The starting design is an antibody Fv set against a TY-Chap N-terminal domain-containing protein from Nocardia nova, and it sits mostly on the target's strands. VL covers the target's V24, Q33, W34 and L35, and its K49 and R53 form salt bridges with target D21. VH meets the end of the target chain, from S121 to F125. All structures and binding outcomes here come from computation, and none was measured.

The target sequence is: MDEVVALVRRTLAATTGDGDDVAVLTAGAGFVQWLGYPDAVQIEITHPALAQRKSWWRRSSPPNPLREAKIAALTDLGFTQGPVNYGREISTTELDWDQIAAIIASVLDRVLDVRDADSISIETF

The starting design is: VH: DVQLQESGPSLVKPSQTLSLTCSVTGDSVTSQYWSWIRKFPGNRLEYMGYVLTNGKTSYNPSLKSRISITRDTSKNQYYLDLNSVTTEDTATYYCANLAKGYWGQGTLVTVSA VL: DIVLTQSPATLSVTPGNSVSLSCRASQSISFLFHWYQQKSHESPRLLIKAVSRLVSGIPSRFSGSGSGTDFTLSINSVETEDFGMYFCQQYSNGQYTFGGGTKLEIK

The predicted pose of the binder on its target:
Amino acid sequence: MDEVVALVRRTLAATTGDGDDVAVLTAGAGFVQWLGYPDAVQIEITHPALAQRKSWWRRSSPPNPLREAKIAALTDLGFTQGPVNYGREISTTELDWDQIAAIIASVLDRVLDVRDADSISIETF
Amino acid sequence: DVQLQESGPSLVKPSQTLSLTCSVTGDSVTSQYWSWIRKFPGNRLEYMGYVLTNGKTSYNPSLKSRISITRDTSKNQYYLDLNSVTTEDTATYYCANLAKGYWGQGTLVTVSA
Amino acid sequence: DIVLTQSPATLSVTPGNSVSLSCRASQSISFLFHWYQQKSHESPRLLIKAVSRLVSGIPSRFSGSGSGTDFTLSINSVETEDFGMYFCQQYSNGQYTFGGGTKLEIK
């Protein structure tokens, strides 16, 4: 877990300064992505378990405990559902970069089930 | 300063396997994910798949099990194998990193009897 | 799967005039949306990343905008070097898709 926080923190540093400004962290079937600013970050999350399945014979999806648990984790971490993905915008007037990195690492742990930094594939641009 | 170069045959017969190589210079094949894209006659682009930094792959579902993307870290290369080709696979094939906007020059592969 | 529909398919313009190219998504997409240019006998070139962020070295006459399902590439005062194909591209849920392209040609 400390290694994941460190990886995220370095990626934030690389994407909130004068260099790149987009990051995509892929873990298994899910990903965390963000737009970086010098003083803020717009974070989005997706995972197949967050998807709502519909059947032609049902008006609504049946309950899904895995999906509900991941939504609860995202809500606890301050994320809300947007048009496409769950997201949160965080300003450095609210939280410092170390705290933001800890939040992103918690999403990787609780939503993407990441335990090992080596399982994360990173693209920045 | 990152450069990608495709190589392989320009003519392949139907039912055979199309095999291409991408040589990467200026970056490590393990430091980014790398993809294959093709452009059909008529200028339609199709994303084929990529290999991740950890060696796992992701493929366009339309290519199902006929595609294989592999890499060789000692040669700093990655590869495309497309099985059971037909004339509809005639296209210009590119190796690319879509996130960074790096593209090879492209290589035309014609599938013809 | 997300389908990107570009319009018009062909746009004829006299150099010096301004144009806008449309890309519409079959469902809402996030900010991983890019514009590429491809001139004859060249590889595609990334113009704009993340909807509106101009890539280093690309002239400022290019700009991008949009959100949700509707995205636009604008070229202010088209130059002769701008003729060629333009593609939109998105990344969502591990999938890359391209639009069918718009050909920008001299009128």
């Amino acid at each position: 877990m400390d290694e994941v926080v460190a990886l995220v923190r370095r990626t934030l540093a690389a994407t909130t300064g004068d260099g790149d400004d987009v990051a995509v962290l892929t873990a298994g079937a899910g990903f965390v992505q963000w737009l970086g600013y010098p003083d803020a970050v717009q974070i989005e999350i997706t995972h197949p378990a967050l998807a709502q399945r519909k059947s032609w014979w049902r008006r609504s999806s049946p309950p899904n405990p895995l999906r509900e648990a991941k939504i609860a984790a995202l809500t606890d971490l301050g994320f809300t559902q947007g048009p496409v993905n769950y997201g949160r915008e965080i300003s450095t007037t609210e939280l410092d970069w170390d705290q933001i990195a800890a939040i992103i690492a918690s999403v990787l742990d609780r939503v993407l089930d990441v335990r090992d930094a080596d399982s994360i594939s990173i693209e920045t641009f | 300063d990152v450069q990608l170069q495709e190589s392989g045959p320009s003519l392949v017969k139907p039912s055979q396997t199309l095999s291409l190589t991408c040589s990467v210079t200026g970056d490590s094949v393990t430091s980014q994910y790398w993809s294959w894209i093709r452009k059909f006659p008529g200028n339609r682009l199709e994303y084929m798949g990529y290999v991740l930094t950890n060696g796992k792959t992701s493929y366009n579902p339309s290519l199902k099990s006929r595609i294989s993307i592999t890499r060789d870290t000692s040669k700093n290369q990655y590869y495309l194998d497309l099985n059971s080709v037909t004339t509809e696979d005639t296209a210009t094939y590119y190796c690319a990193n879509l996130a960074k906007g790096y593209w090879g020059q492209g290589t035309l592969v014609t599938v013809s009897a | 799967d997300i389908v990107l529909t570009q319009s018009p398919a062909t746009l004829s313009v006299t150099p010096g005039n301004s144009v806008s190219l449309s890309c519409r998504a079959s469902q809402s997409i996030s900010f991983l949306f890019h514009w590429y240019q491809q001139k004859s006998h060249e590889s595609p070139r990334l113009l704009i990343k993340a909807v509106s962020r101009l890539v280093s070295g690309i002239p400022s006459r290019f700009s991008g905008s949009g959100s949700g399902t509707d995205f636009t590439l604008s070229i202010n005062s088209v130059e002769t070097e701008d003729f060629g194909m333009y593609f939109c591209q998105q990344y969502s849920n591990g999938q890359y898709t391209f639009g069918g392209g718009t050909k920008l040609e001299i009128k």

Residues are numbered sequentially along each chain, not by an antibody numbering scheme. Each new design is built from the best so far, called the working design, and compared with it.

What happens when VL F31V and VL R53S are made together? VL F31, in CDR-L1, lies against the target's Q33, W34, L35 and E44. VL R53, in CDR-L2, rests on target D21 and L35 and pairs its charge with D21. Computed binding goes down, and the complex can no longer be modelled with confidence. Both changes shorten a side chain with a broad contact, but this design cannot tell us how much each matters.

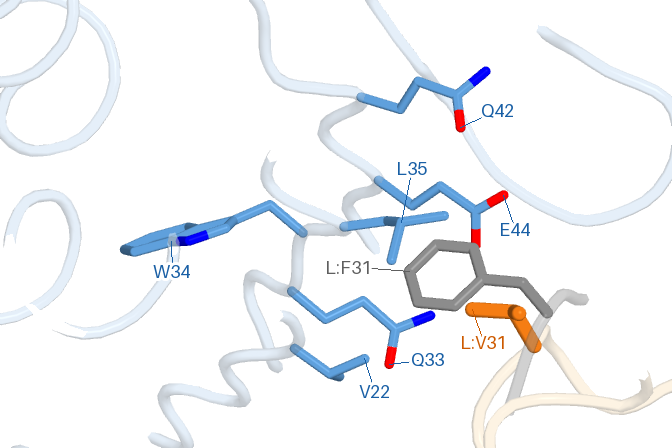
VL F31V beside target Q33, W34, L35 and E44, with the old side chain gray, the new one orange and target residues blue. The close-ups each come from a single predicted structure, whose polar contacts are dashed; the text goes by what most predictions agree on, which may be fewer bonds.

How does VL F31H do on its own? Histidine offers another flat ring where phenylalanine covers the target's Q33 to L35 and E44. This design is a poorer predicted binder, again with no reliable placement on the target. Histidine is smaller and more polar, so the patch may need a large nonpolar face as well as flatness.

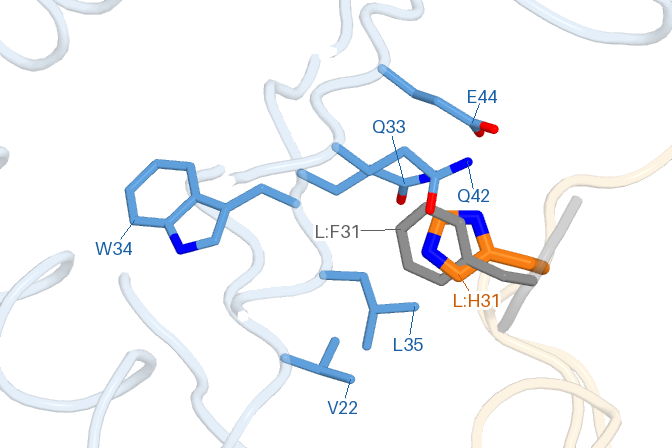
VL F31H with target Q33, W34, L35 and E44.

Can lysine stand in for arginine in VL R53K? The change keeps the positive charge of the residue that meets target D21 and L35. The result is a predicted loss, and how the Fv sits becomes uncertain. Charge alone seems insufficient. Arginine's flat guanidinium group can form paired hydrogen bonds with a carboxylate while lying against a neighbor, which lysine's compact tip does less well.

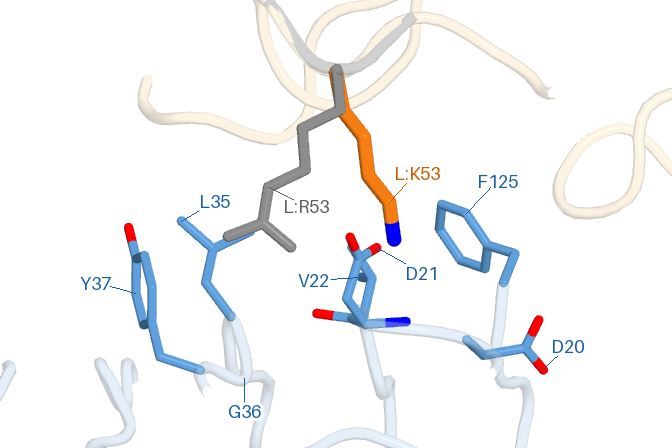
VL R53K, laid onto the earlier design's pose, with target D21, L35 and Y37.

What comes of pairing VH Y33Q with VL S92N? VH Y33, in CDR-H1, leans on target E123, while VL S92, in CDR-L3, only grazes target V84. Computed binding goes up, and both changes enter the working design. VH Q33 stays against E123 and adds a hydrogen bond to it. VL N92 finds no steady partner, though VL S30 now touches target V84. An amide donating to a carboxylate is a plausible source of the gain, but neither change was tried alone.

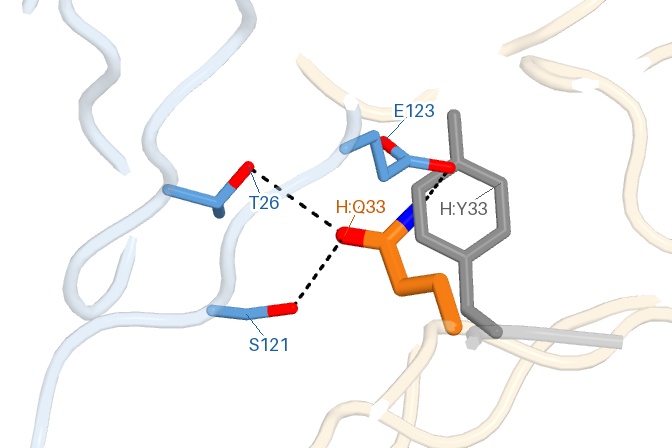
VH Y33Q with target T26, S121 and E123.

What does VL S30I do in CDR-L1? The serine hydrogen-bonds to target E44 and sits against V84. The change is expected to reduce affinity sharply, and no dependable binding pose emerges. Isoleucine might seem a natural neighbor for valine, but it has no hydroxyl to offer E44, and its branched bulk probably crowds that charged group.

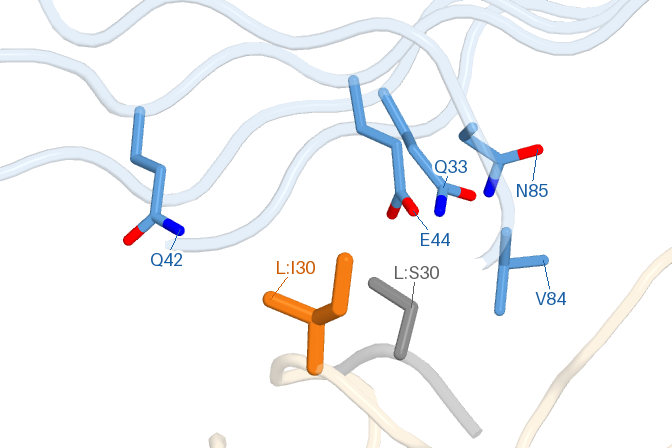
VL S30I with target E44, V84 and N85.

How does histidine compare with glutamine in VH Q33H? The glutamine lies against target E123 and hydrogen-bonds to it. Computed binding is about the same, so glutamine stays. Histidine keeps both interactions and also touches target S121, while VH T53 makes a hydrogen bond to that serine. Either side chain can apparently serve as the donor for E123, and the extra contacts bring no clear benefit.

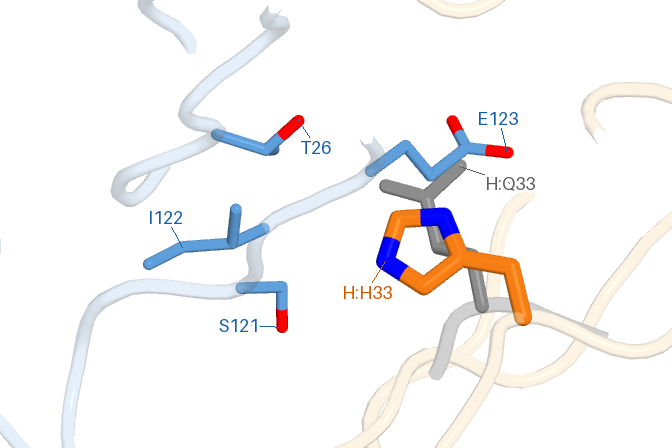
VH Q33H with target T26, S121 and E123.

What about leucine in CDR-L1, with VL F31L? This keeps a nonpolar side chain where the ring meets target Q33, W34, L35 and E44. The predicted loss is large, and the Fv has no well-supported position on the target. Taken with the histidine design, this suggests that the site wants a side chain that is both flat and hydrophobic. Phenylalanine is the only one tried that fits both descriptions.

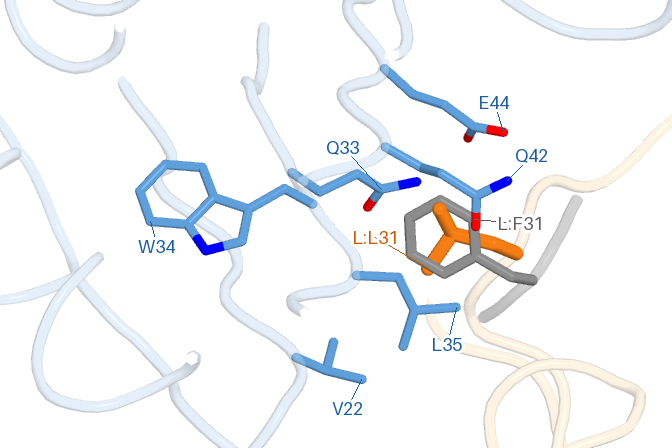
VL F31L with target Q33, W34, L35 and E44.

Does VH L98F matter to the interface? The leucine is in CDR-H3 and has no steady contact with the target. The design is a better predicted binder and becomes the working design. The phenylalanine makes no steady contact either. VH T53 gains a hydrogen bond to target S121, but that also happened with VH Q33H to no advantage, so the contacts do not explain the gain. The ring may help support the loop, whose neighboring VH A99 meets target E123 and F125.

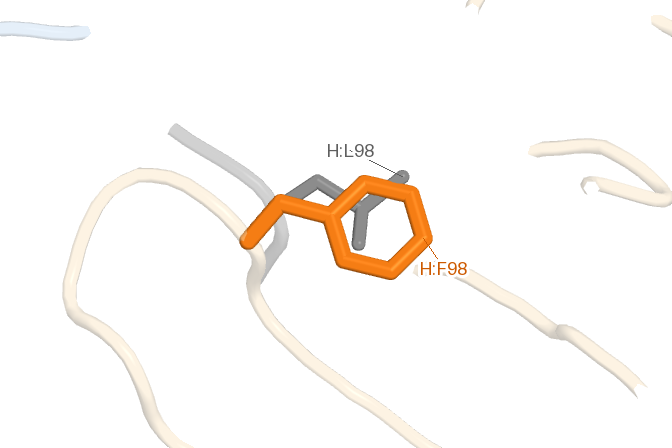
VH L98F, with no target residue close enough to be drawn.

What does VL R53M make of the site beside target D21 and L35? Arginine touches both and forms a salt bridge with the aspartate, whereas methionine is long but uncharged. Computed binding goes down. Methionine still rests on both target residues, but the salt bridge is gone. Since lysine also fell short, the likely requirement is arginine's particular combination of reach, shape and charge.

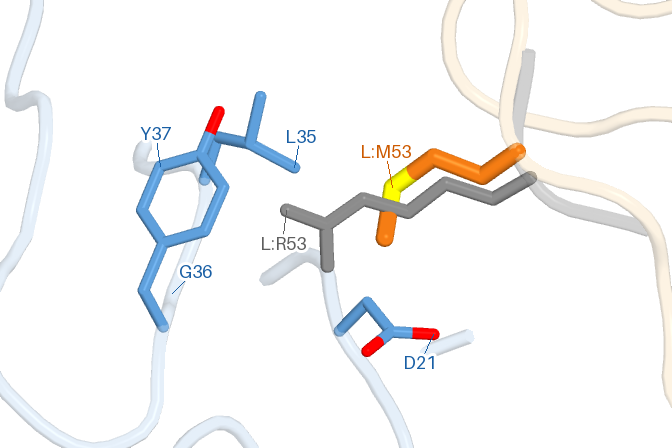
VL R53M with target D21, L35, G36 and Y37.

How does the design respond to VH Y50N? This CDR-H2 tyrosine only brushes the target's F31. Predicted binding hardly moves, and the change is not kept. Asparagine has no steady target contact, which suggests that the tyrosine's glancing touch contributes little.

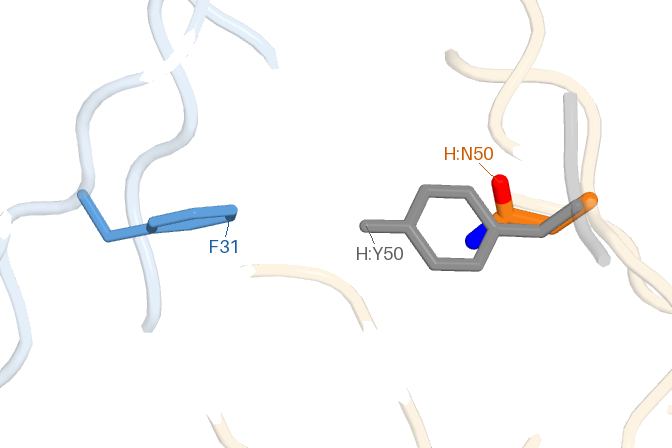
VH Y50N with target F31.

What follows from VH S58F, further along CDR-H2? The serine makes no lasting contact with the target. This change is expected to enhance affinity, and it is carried forward. The new ring lies against target T26 and F31. Elsewhere, VL F31 reaches target Q42 and VL N92 hydrogen-bonds to target N85, while VH Q33 loses its close packing against E123. Covering the target's phenylalanine may help, but with contacts shifting in both chains, the gain could also reflect a small reseating of the Fv.

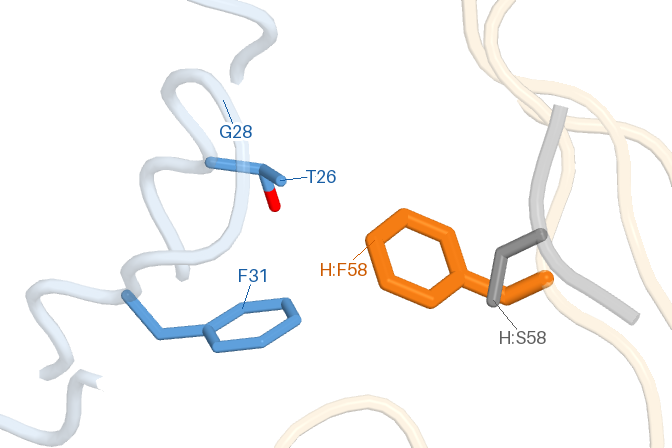
VH S58F with target T26, G28 and F31.

What is the effect of VL G94E in CDR-L3? The glycine makes only faint contact with target F31. Computed binding falls steeply. The glutamate just skims target G28, VH F58 comes away from target T26 and F31, and VL F31 loses target Q42. A charged side chain near that nonpolar ring may disturb the fit, or the loop may need a backbone shape that glycine adopts most easily.

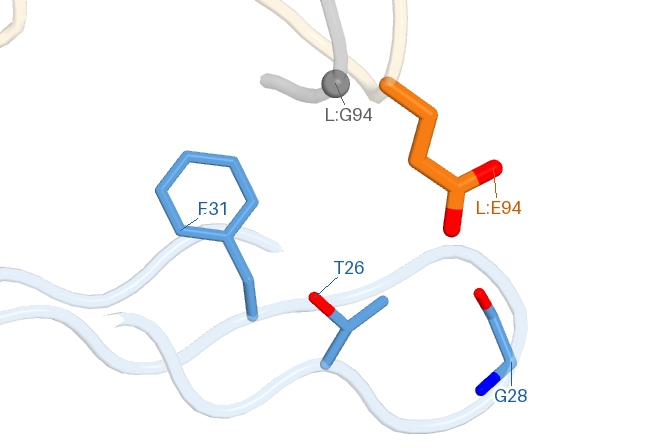
VL G94E with target T26, G28 and F31.

How does VH L52N fare? This CDR-H2 leucine spans target T26 and S121, and asparagine is similar in size but polar. The outcome is a predicted loss. Asparagine keeps only a light touch on S121. VH Q33 settles back against target E123, but VH F58 loses target T26 and F31, and VL F31 loses target Q42. Leucine probably fills the space over these small residues better, even though both carry hydroxyls.

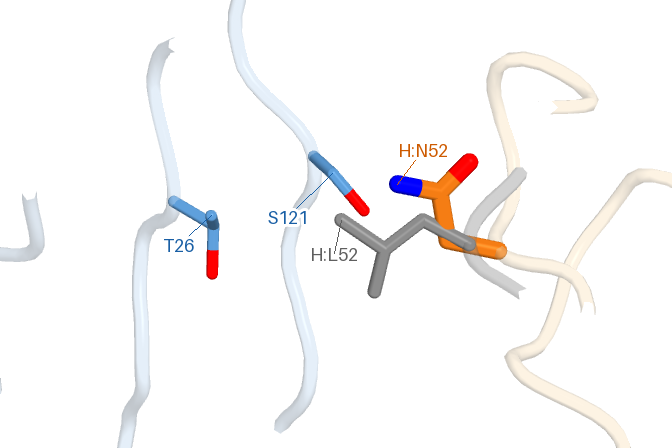
VH L52N with target T26 and S121.

What difference does a hydroxyl make in VL Y91F? The CDR-L3 tyrosine sits against target V24 and F31. Computed binding goes up, and the change joins the working design. Phenylalanine keeps the same partners, and VH Q33 again lies snugly against target E123. A hydroxyl buried without a good hydrogen-bond partner is costly, so a plain ring may suit this nonpolar spot better.

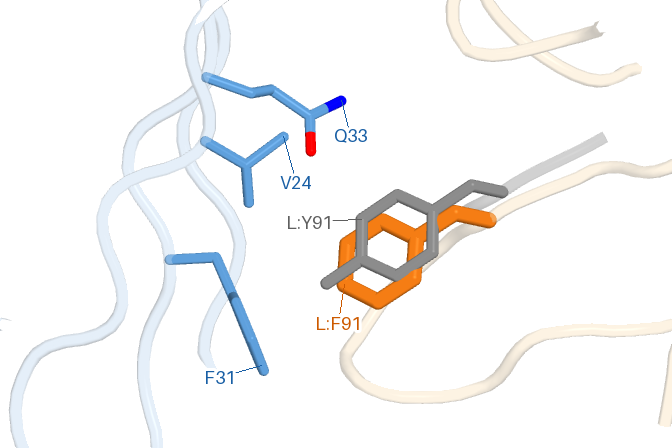
VL Y91F with target V24, F31 and Q33.

What happens with VH F58N? It puts a small amide in place of the ring lying on target T26 and F31. Predicted affinity is essentially unchanged, and phenylalanine stays. Asparagine has no steady target contact and VL F31 loses target Q42, while VL R53 gains a hydrogen bond to target Y37. The ring's contacts therefore look dispensable in this design, and they may not be the whole reason it did better than serine.

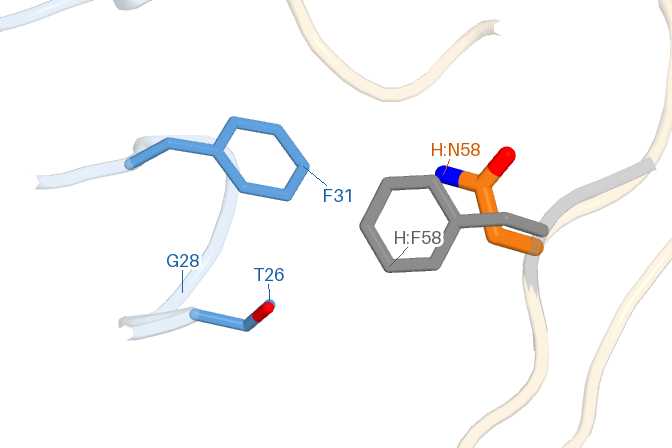
VH F58N with target T26, G28 and F31.

The best design overall carries VH Y33Q, S58F and L98F together with VL Y91F and S92N. It is a far better predicted binder than the starting design, and its interface is modelled with confidence.

Its sequence is: VH: DVQLQESGPSLVKPSQTLSLTCSVTGDSVTSQQWSWIRKFPGNRLEYMGYVLTNGKTFYNPSLKSRISITRDTSKNQYYLDLNSVTTEDTATYYCANFAKGYWGQGTLVTVSA VL: DIVLTQSPATLSVTPGNSVSLSCRASQSISFLFHWYQQKSHESPRLLIKAVSRLVSGIPSRFSGSGSGTDFTLSINSVETEDFGMYFCQQFNNGQYTFGGGTKLEIK

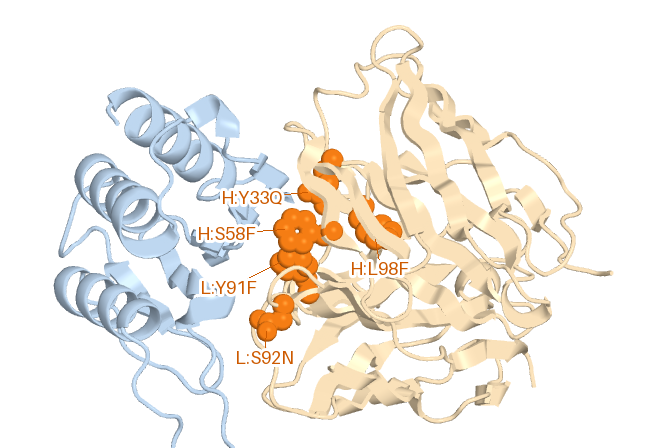
The whole final complex, with the target pale blue, the binder pale orange and the side chains that differ from the start as orange spheres.

Against this target, the predictions favor an interface anchored by VL. They favor phenylalanine at VL 31 over the target's Q33 to L35, a small hydrogen-bonding serine at VL 30 for target E44, and arginine at VL 53 for target D21 and L35. Phenylalanine suits VL 91 beside target V24 and F31, with glycine nearby at VL 94. VL K49 also holds target D21 and F125, though it was never varied.

On VH, they favor leucine at 52 over target T26 and S121, and phenylalanine at 98, whose role appears indirect. Glutamine and histidine serve equally at VH 33 as donors to target E123, and VH 50 and 58 both tolerate asparagine. The changes to avoid are hydrophobic bulk at VL 30, glutamate at VL 94, a polar replacement for VH L52, and seemingly conservative substitutes for VL F31 or VL R53.